# An antibody against a DUF551 domain-containing protein

How does an antibody grip a surface where lysines, aromatic rings and exposed backbone lie side by side? Burying a charge or a peptide group costs it its water, so the binder must supply polar partners while also fitting the nonpolar patches. The target here is a DUF551 domain-containing protein, possibly just one domain of it, and the binder is an antibody Fv. All structures and outcomes are computed, and none has been checked by experiment.

Target: MNKWISVKNKLPPKNVTVIGKFPSMYRNVPYHVSDCHYDGAWKMHGNDSVHDTYANDPVAWQPMEDSDDHTD

Starting antibody: VH: EVQLVESGGGLIQPGGSLRLSCSASEFTISDYAMTWVRQAPGKGLEWVSIIWVVGITKYADSVKGRFSISRDDSRNTLYLQMNSLRAEDTAVYYCAREKDEIDDDTPSVYLDIWGQGTMVTVSS VL: QSALTQPPSASGSPGQSVTISCTGTRSIVEYKILFSWYQQHPGKAPKLIISEDNKRPSGVPARFSGSKSGNRASLTVSGLQTEDEADYYCSSVNLSLLAAVFGTGTKVTVL

The predicted pose of the binder on its target:
Amino acid sequence: MNKWISVKNKLPPKNVTVIGKFPSMYRNVPYHVSDCHYDGAWKMHGNDSVHDTYANDPVAWQPMEDSDDHTD
Amino acid sequence: EVQLVESGGGLIQPGGSLRLSCSASEFTISDYAMTWVRQAPGKGLEWVSIIWVVGITKYADSVKGRFSISRDDSRNTLYLQMNSLRAEDTAVYYCAREKDEIDDDTPSVYLDIWGQGTMVTVSS
Amino acid sequence: QSALTQPPSASGSPGQSVTISCTGTRSIVEYKILFSWYQQHPGKAPKLIISEDNKRPSGVPARFSGSKSGNRASLTVSGLQTEDEADYYCSSVNLSLLAAVFGTGTKVTVL
């Protein structure tokens, strides 16, 4: 199991899909895990409705776990 | 010993500029997010600025556009360039090493090593 | 920007316990957060004494303990000693900046 990498310490390769940890805007709502990429700014992939509940940028990321062999 | 030492404080007139330095001993400054925190006389602690390991910088609203944080990895030194100084910038300025913990549900940041501070007085 | 709120002062006699509270504006409703605590003696730099709600760094005496109940953090100094007379600051994270934010501070007096 991969550990979370702080966005302060390391950024992923540009435009490579990674898994992001997005903190909740609300006390009792767990963080959101979503596909995303970095290209000078973070871009969460997928559903616009989560942006009201979660931070726009992740605090941490990890490589895609289920695609060890090739994610290009 | 693991240590941070600030320098460059002093008395300056409003509108003036000053550069603070923070030298690190026995650790590599570029391995950590590094922070400036200030404390006006008789007042509490106020976060000022941070530089991340990856080089991204952030500032308190009260100093945006006037202060600039940087580091020189070859000299293992953190800097704070302070321009357009105001009386309300009068404070002891501390540099500090940041740790962050991200494995829990919500990140936590804390400052595990502090320098002894350098005094900046902005007065006519 | 909102600060974490602490009582301005607290006191106790040697050997007693003192507990300091730390509450975020609006009960930190927007984020689940972890707290840290710093001790500052007069004329000295702050020193980290508690991280992640309840963890003591190496060299911090066991009489310092941190806890959290709901959205309020607490620092307890048990077996109070004269050298515990200091200012104490709680701290947490501002998620927009990923940076420390500090409480208003509490002066602890040992009677």
């Amino acid at each position: 199991m991969n550990k979370w990498i702080s966005v302060k310490n390391k950024l992923p390769p540009k435009n490579v899909t990674v898994i992001g940890k997005f903190p909740s805007m609300y006390r009792n709502v767990p963080y959101h895990v979503s596909d995303c990429h970095y290209d000078g700014a973070w871009k969460m992939h997928g559903n616009d409705s989560v942006h009201d509940t979660y931070a726009n940028d992740p605090v941490a990321w990890q490589p895609m776990e289920d695609s060890d062999d090739h994610t290009d | 010993e693991v240590q941070l030492v600030e320098s460059g404080g002093g008395l300056i007139q409003p509108g003036g500029s000053l550069r603070l330095s923070c030298s690190a001993s026995e650790f590599t400054i570029s391995d950590y997010a590094m922070t400036w925190v200030r404390q006006a006389p008789g007042k509490g602690l106020e976060w000022v600025s941070i530089i991340w390991v990856v080089g991204i910088t952030k500032y308190a609203d009260s100093v945006k556009g006037r202060f600039s944080i940087s580091r020189d990895d070859s000299r293992n030194t953190l800097y704070l360039q302070m321009n357009s100084l105001r009386a309300e910038d009068t404070a002891v300025y501390y540099c500090a090493r940041e740790k962050d913990e991200i494995d829990d549900d919500t990140p936590s940041v804390y400052l595990d090593i502090w320098g002894q501070g350098t005094m900046v007085t902005v007065s006519s | 920007q909102s600060a974490l709120t602490q009582p301005p002062s607290a006191s106790g006699s040697p050997g007693q316990s003192v507990t300091i509270s730390c509450t975020g504006t609006r009960s930190i409703v927007e984020y689940k957060i972890l707290f840290s605590w710093y001790q500052q003696h007069p004329g000295k730099a702050p020193k980290l004494i508690i991280s992640e709600d309840n963890k003591r760094p190496s060299g911090v005496p066991a009489r310092f303990s941190g806890s959290k109940s709901g959205n309020r953090a607490s620092l307890t100094v048990s077996g109070l000693q004269t050298e515990d007379e200091a200012d104490y600051y709680c701290s947490s994270v501002n998620l927009s900046l990923l940076a420390a934010v500090f409480g208003t501070g509490t002066k602890v007096t040992v009677l």

Residues are numbered sequentially along each chain, and antibody residues are labelled heavy or light. Each design is compared with the baseline, the best design so far.

## Around target Lys8

Design 1. Heavy Trp52 rests against target Val7 and Lys8. Light Leu98 contacts target Lys8 and Val59 and makes a backbone hydrogen bond to that lysine. What follows from heavy Trp52→Tyr with light Leu98→Asp?

Prediction: The modelled interaction gets weaker, and the antibody cannot be placed reliably. Aspartate might seem a natural partner for lysine, but both substitutions remove nonpolar surface that probably shelters the lysine's hydrocarbon stem.

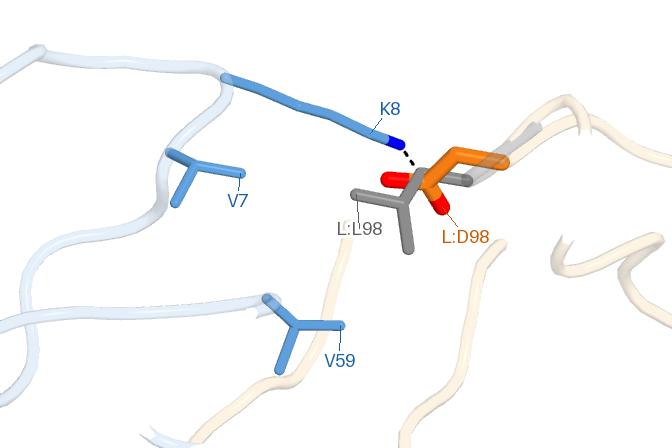
Light Leu98→Asp near target Val7, Lys8 and Val59, with the old side chain gray, the new one orange and target residues blue. Only one of the repeated predictions is pictured each time, with dashes for its possible hydrogen bonds; the text goes by what most predictions agree on, which may be fewer bonds.

Design 2. Beside heavy Trp52, heavy Ile50 grazes target Lys8. Heavy Asp104 makes a backbone hydrogen bond to target Lys21, and light Leu95 leans on target Pro23. How do heavy Ile50→Arg, Trp52→Phe and Asp104→Ser fare with light Leu95→Gly?

Prediction: A large predicted loss, with no dependable binding geometry. Arginine may repel target Lys8, while phenylalanine and glycine offer less contact surface. These effects cannot be separated.

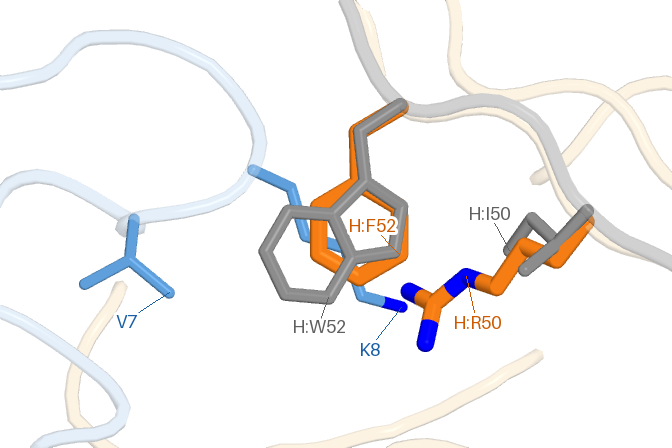
Heavy Trp52→Phe and Ile50→Arg near target Val7 and Lys8, overlaid on the baseline pose.

Design 3. Heavy Val53 pairs backbones with target Lys8 and touches Asn9. Heavy Ile102 meets target Ser6 and Ala60 and makes a backbone hydrogen bond to Lys21. Heavy Val109 brushes target Lys8, which light Leu98 also contacts. What about heavy Val53→Asp, Ile102→Gln and Val109→Gln with light Leu98→Trp?

Prediction: This design underperforms badly in silico, and its placement is uncertain. Making the aliphatic heavy-chain positions polar may cost packing, and tryptophan may crowd the lysine.

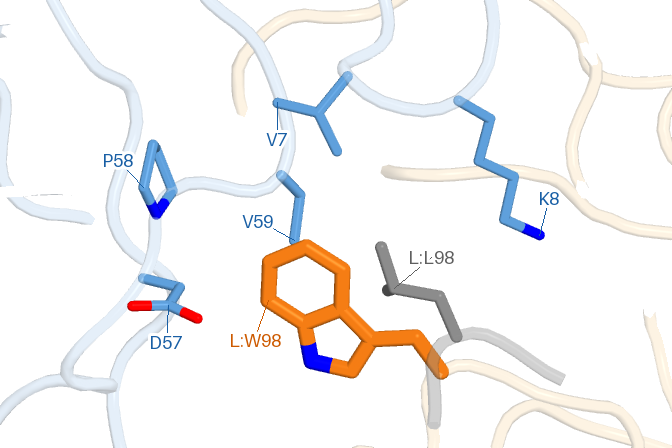
Light Leu98→Trp overlaid on the baseline pose, near target Val7, Lys8, Asp57, Pro58 and Val59.

## The heavy loops and the light-chain edge

Design 4. Heavy Ile102 lies over target Ser6 and Ala60, heavy Pro107 over target Val59, and light Leu95 over target Pro23. Light Ile28 has no consistent partner. What is the effect of heavy Ile102→Val and Pro107→Val with light Ile28→Ser and Leu95→Phe?

Prediction: Predicted affinity is lower. Heavy Val102 touches target Trp4, Lys21 and Ala60, heavy Val107 moves to target Tyr31, and light Ser28 skims target Ser24 and Arg27. Light Phe95 spans target Pro23, Tyr31 and Val59. Heavy Asp105 loses its packing against target Tyr31, but new contacts appear elsewhere, so the loss has no obvious cause.

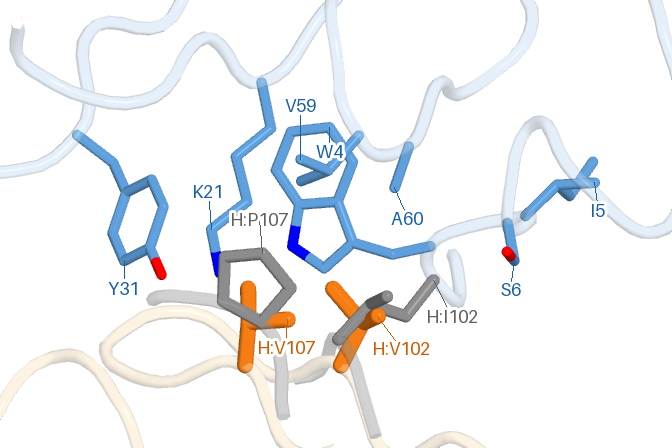
Heavy Ile102→Val and Pro107→Val among target Trp4, Ser6, Lys21, Tyr31, Val59 and Ala60.

Design 5. Heavy Ile102 again starts against target Ser6 and Ala60, while light Ser27 makes no lasting contact. What happens with heavy Ile102→Phe and light Ser27→Arg?

Prediction: The pair is predicted to weaken binding. Heavy Phe102 touches target Val59 instead and lacks the backbone hydrogen bond to Lys21, while light Arg27 finds no partner. The ring may be too bulky for the isoleucine's place.

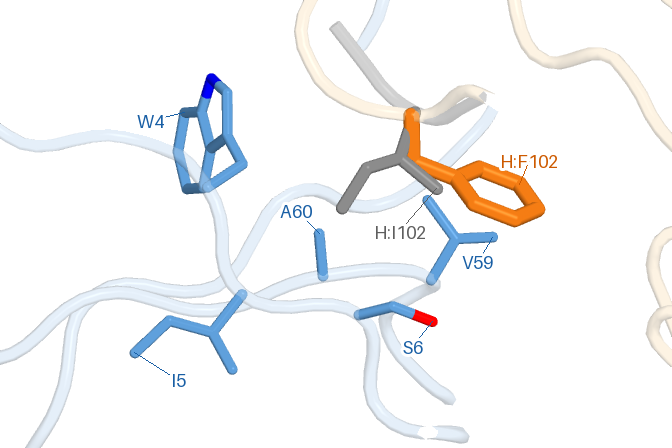
Heavy Ile102→Phe near target Trp4, Ser6, Val59 and Ala60.

Design 6. Heavy Val54 pairs backbones with target Lys8 and lies along the loop from Lys8 to Leu11. What does heavy Val54→Ala do alongside light Ser27→Gly, at a position without a steady partner?

Prediction: A predicted loss, with no trustworthy pose. Alanine can still make backbone hydrogen bonds but would cover less of the loop. Glycine may also loosen the light-chain loop.

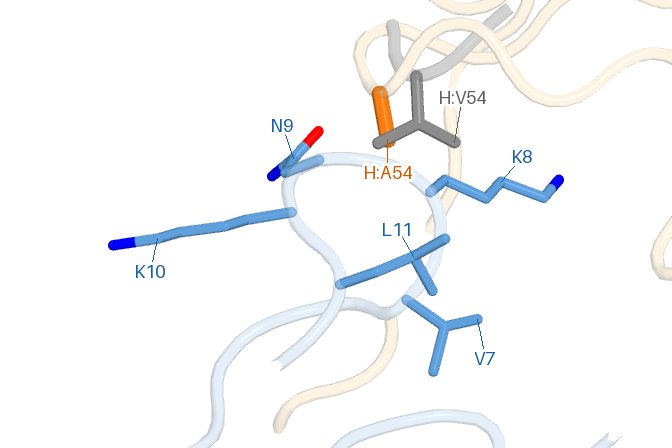
Heavy Val54→Ala beside the target stretch from Val7 to Leu11.

Design 7. Heavy Asp105 lies against target Tyr31 and hydrogen-bonds to its backbone, and heavy Ile102 covers target Ser6 and Ala60. How does heavy Ile102→Val with Asp105→Ala compare?

Prediction: Predicted affinity is essentially unchanged, so the baseline stays. Heavy Val102 keeps the isoleucine's contacts and adds target Trp4, whose backbone gains a hydrogen bond from heavy Asp103. Heavy Ala105 only skims target Lys21 and Tyr31. Gains and losses may cancel.

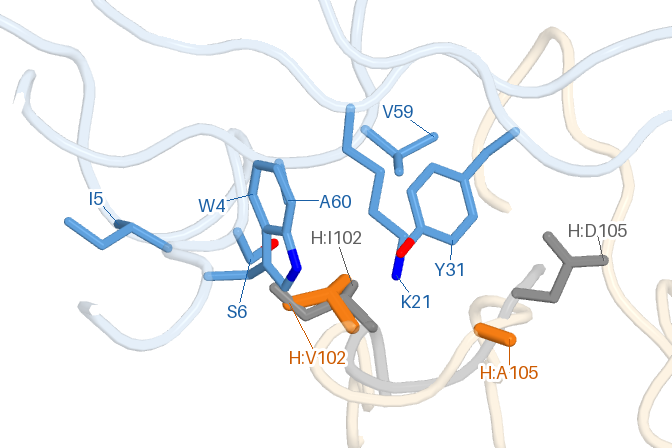
Heavy Ile102→Val and Asp105→Ala near target Trp4, Ser6, Lys21, Tyr31 and Ala60.

Design 8. Heavy Trp52 covers target Val7 and Lys8, and light Lys32 brushes target Arg27. What comes of heavy Trp52→Asp with light Lys32→Asp?

Prediction: The modelled interaction gets much weaker, and no pose is convincing. Both acids are introduced near positive target residues, yet charge complementarity probably cannot replace the broad face of the tryptophan.

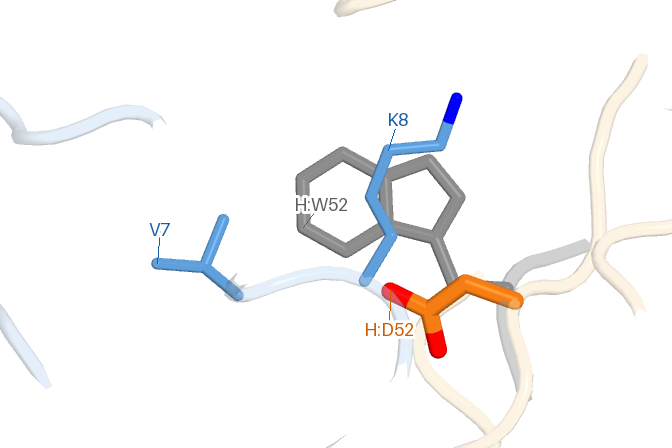
Heavy Trp52→Asp beside target Val7 and Lys8.

## The third heavy loop and its neighbours

Design 9. Heavy Asp103 has only glancing contact with target Trp4 and Lys21, and heavy Thr106 has no regular partner. What results from heavy Asp103→Thr with Thr106→Ser?

Prediction: The design outperforms in silico and becomes the baseline. Heavy Thr103 settles against target Trp4, Ser6 and Ala60. It makes a backbone hydrogen bond to target Lys21, as heavy Ile102 and Asp104 lose theirs. Heavy Asp105 trades its packing on target Tyr31 for a salt bridge with Lys21. Neutral threonine is probably easier to bury here than aspartate, though heavy Ser106, still without a partner, may help shape the loop.

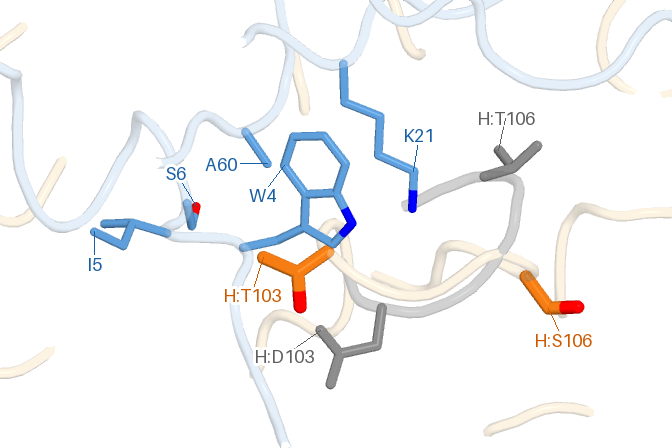
Heavy Asp103→Thr and Thr106→Ser, with target Trp4, Ile5, Ser6, Lys21 and Ala60.

Design 10. Heavy Thr103 now occupies that patch. Heavy Ile50 grazes target Lys8, heavy Val53 pairs backbones with it, and light Lys32 has no stable contact. What about heavy Ile50→Val, Val53→Asp and Thr103→Asp with light Lys32→Tyr?

Prediction: Predicted affinity falls. The pose shifts, heavy Asp103 only skims target Trp4 and Lys21, and the heavy Asp105 salt bridge disappears. Heavy Asp53 retains the valine's contacts, heavy Val50 loses touch, and light Tyr32 meets target Arg27. This fits a preference for threonine at heavy 103 without isolating it.

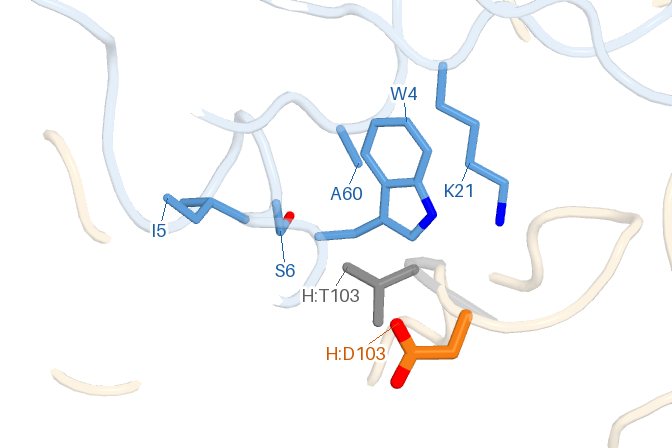
Heavy Thr103→Asp near target Trp4, Ser6, Lys21 and Ala60.

Design 11. Heavy Trp52 still covers target Val7 and Lys8, while light Tyr31 just reaches target Asn28. How does heavy Trp52→Gln fare with light Tyr31→Asn?

Prediction: The pair underperforms in silico. Light Asn31 touches target Pro23 and hydrogen-bonds to the backbone of Ser24, but heavy Gln52 keeps only target Lys8. Losing the cover over target Val7 may outweigh the new bond.

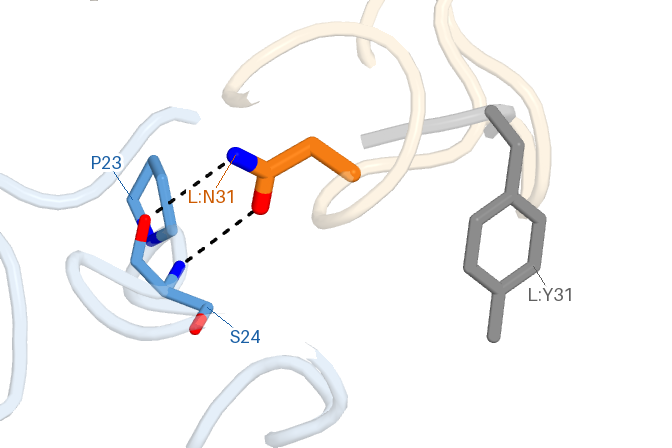
Light Tyr31→Asn near target Pro23 and Ser24, with the baseline overlaid on the new pose.

Design 12. In this baseline, heavy Ile102 rests on target Val59, and light Ser27 remains unengaged. What do heavy Ile102→Phe and light Ser27→Thr bring?

Prediction: The modelled interaction weakens. Heavy Phe102 contacts target Ser6 and Val59, while heavy Thr103 loses target Trp4 and Ser6. Heavy Asp104 regains a backbone hydrogen bond to target Lys21, and light Thr27 stays unengaged. The ring may displace its neighbour from the patch.

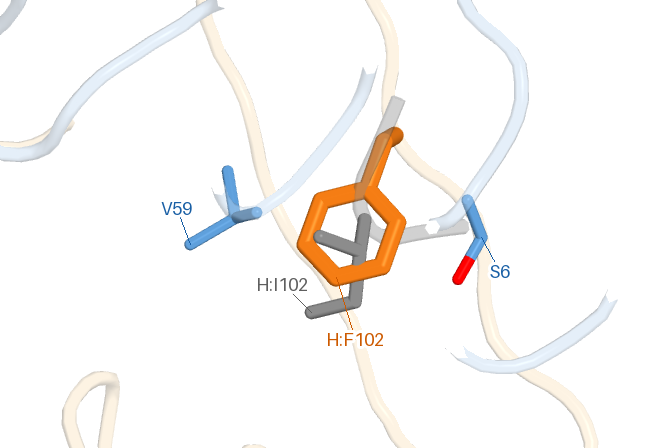
Heavy Ile102→Phe near target Ser6 and Val59, with the baseline overlaid on the new pose.

## Across both chains

Design 13. Light Val29 has no steady partner here, and light Leu95 brushes target Pro23. What changes with light Val29→Leu and Leu95→Ile?

Prediction: The two designs are level in silico, and the baseline stands. Light Ile95 sits more firmly on target Pro23, while light Leu29 stays unengaged. Light Arg26 approaches target Arg27, and their repulsion may offset the packing.

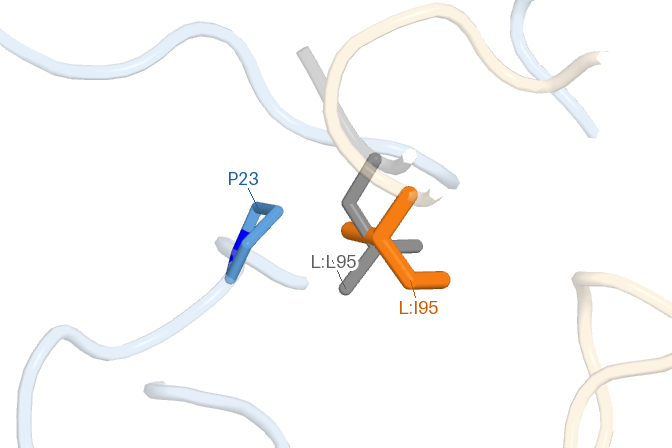
Light Leu95→Ile beside target Pro23.

Design 14. Heavy Asp100 forms a salt bridge with target Lys8, and heavy Pro107 grazes target Tyr31. What follows from heavy Asp100→Glu with Pro107→Tyr?

Prediction: A predicted gain, and both substitutions enter the baseline. Heavy Glu100 keeps the salt bridge, lies along the lysine and hydrogen-bonds to target Ser6. Heavy Tyr107 covers target Val59. The loop rearranges: heavy Asp104 hydrogen-bonds to target Trp4 and heavy Ser106 to target Lys21, while heavy Thr103 loses some packing and heavy Asp105 its salt bridge. The longer acid and the added ring may both contribute.

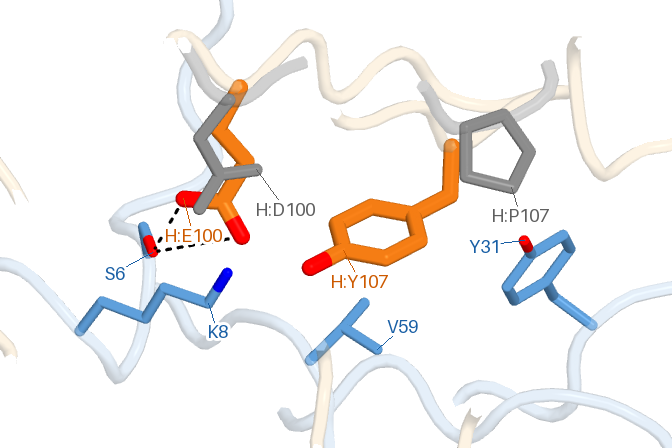
Heavy Asp100→Glu and Pro107→Tyr with target Ser6, Lys8, Tyr31 and Val59.

Design 15. Heavy Asp105 now only skims target Lys21 and Tyr31, and light Glu30 skims target Ser24, Met25 and Arg27. What about heavy Asp105→Met with light Glu30→Tyr?

Prediction: The modelled interaction holds steady, and neither substitution is kept. Heavy Met105 remains peripheral. Light Tyr30 lies against target Ser24 and Met25, but this apparently adds little.

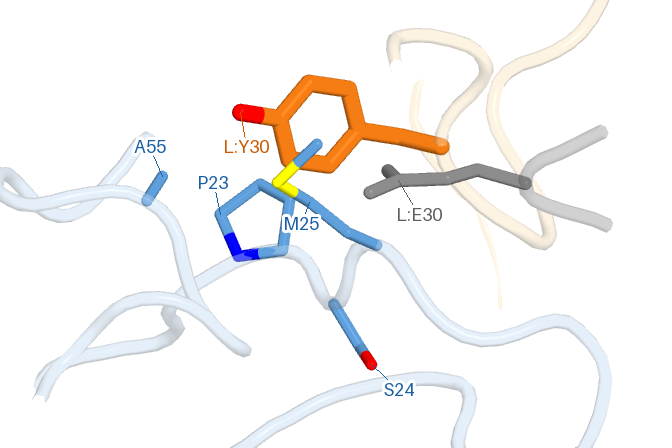
Light Glu30→Tyr near target Pro23, Ser24, Met25 and Ala55, with the baseline overlaid on the new pose.

Design 16. Heavy Val54 lines the target loop from Lys8 to Leu11, and light Glu30 remains marginal. Light Lys32 touches target Tyr31, and light Leu98 touches target Lys8 and Val59. How does heavy Val54→Thr fare with light Glu30→Tyr, Lys32→Tyr and Leu98→Val?

Prediction: Predicted affinity is about the same, leaving the baseline in place. Light Tyr30 meets target Met25 and hydrogen-bonds to Asn56, and light Tyr32 reaches target Pro23 and Pro30. Heavy Thr54 and light Val98 keep their backbone bonds but cover less, and heavy Glu100 loses its salt bridge. The exchanges seem to balance.

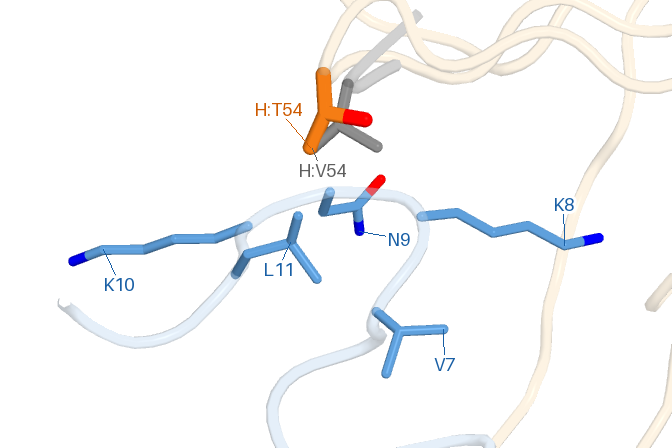
Heavy Val54→Thr along the target stretch from Val7 to Leu11.

Design 17. Heavy Asp31 has no consistent contact, and heavy Ala33 grazes target Lys8. Light Glu30 skims target Ser24, Met25 and Arg27, and light Leu95 rests on target Pro23. What results from heavy Asp31→Lys and Ala33→Ser with light Glu30→Gly and Leu95→Tyr?

Prediction: The set is predicted to strengthen binding and is kept. Light Gly30 pairs backbones with target Tyr26 and Asn28, perhaps because losing the side chain allows a closer approach. Light Tyr95 covers target Pro23 and Val59 and hydrogen-bonds to target Tyr31, a side-chain bond that phenylalanine could not offer. Heavy Lys31 and Ser33 add no contacts, which points toward the light chain without proving it.

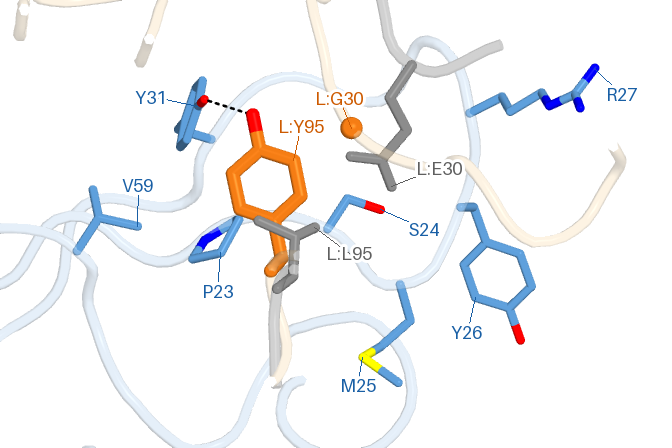
Light Glu30→Gly and Leu95→Tyr with target Pro23, Tyr26, Arg27, Tyr31 and Val59.

## What this target wants

Design 17 is the best overall. It carries the substitutions of designs 9, 14 and 17 and far outperforms the starting antibody in silico, although its predicted interface is only moderately confident.

Final antibody: VH: EVQLVESGGGLIQPGGSLRLSCSASEFTISKYSMTWVRQAPGKGLEWVSIIWVVGITKYADSVKGRFSISRDDSRNTLYLQMNSLRAEDTAVYYCAREKEEITDDSYSVYLDIWGQGTMVTVSS VL: QSALTQPPSASGSPGQSVTISCTGTRSIVGYKILFSWYQQHPGKAPKLIISEDNKRPSGVPARFSGSKSGNRASLTVSGLQTEDEADYYCSSVNYSLLAAVFGTGTKVTVL

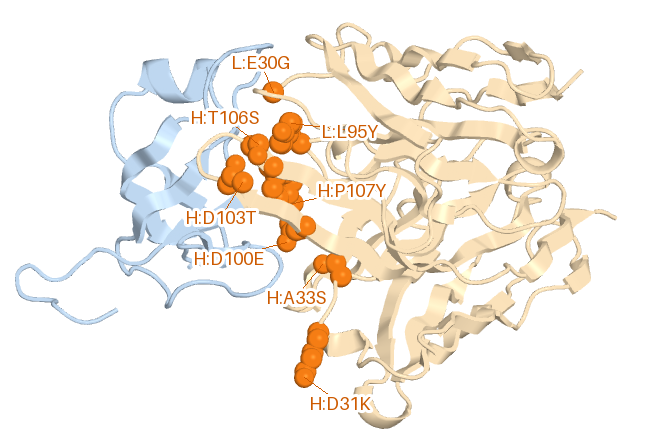
The final complex, with the target pale blue, the antibody pale orange and side chains that differ from the start shown as orange spheres.

The predictions favor surrounding target Lys8 with both charge and nonpolar cover. Heavy Glu98 and Glu100 supply salt bridges, heavy Trp52 and light Leu98 supply packing, and heavy Val53 and Val54 supply backbone hydrogen bonds.

Near target Trp4, Ser6 and Ala60, they favor compact branched side chains: isoleucine or valine at heavy 102 and threonine at heavy 103. Target Lys21 is held through the backbone of this loop. Tyrosines at heavy 107 and light 95 suit the surface around target Pro23, Tyr31 and Val59, and glycine at light 30 accompanies backbone pairing with the target's Tyr26 to Asn28 stretch. Heavy 105 appears tolerant.

Since the substitutions always come in groups, the cautions are inferences too. The predictions argue against replacing heavy Trp52, shrinking heavy Val54 to alanine, putting phenylalanine at heavy 102, or trading nonpolar cover for an acid simply because a target lysine is near.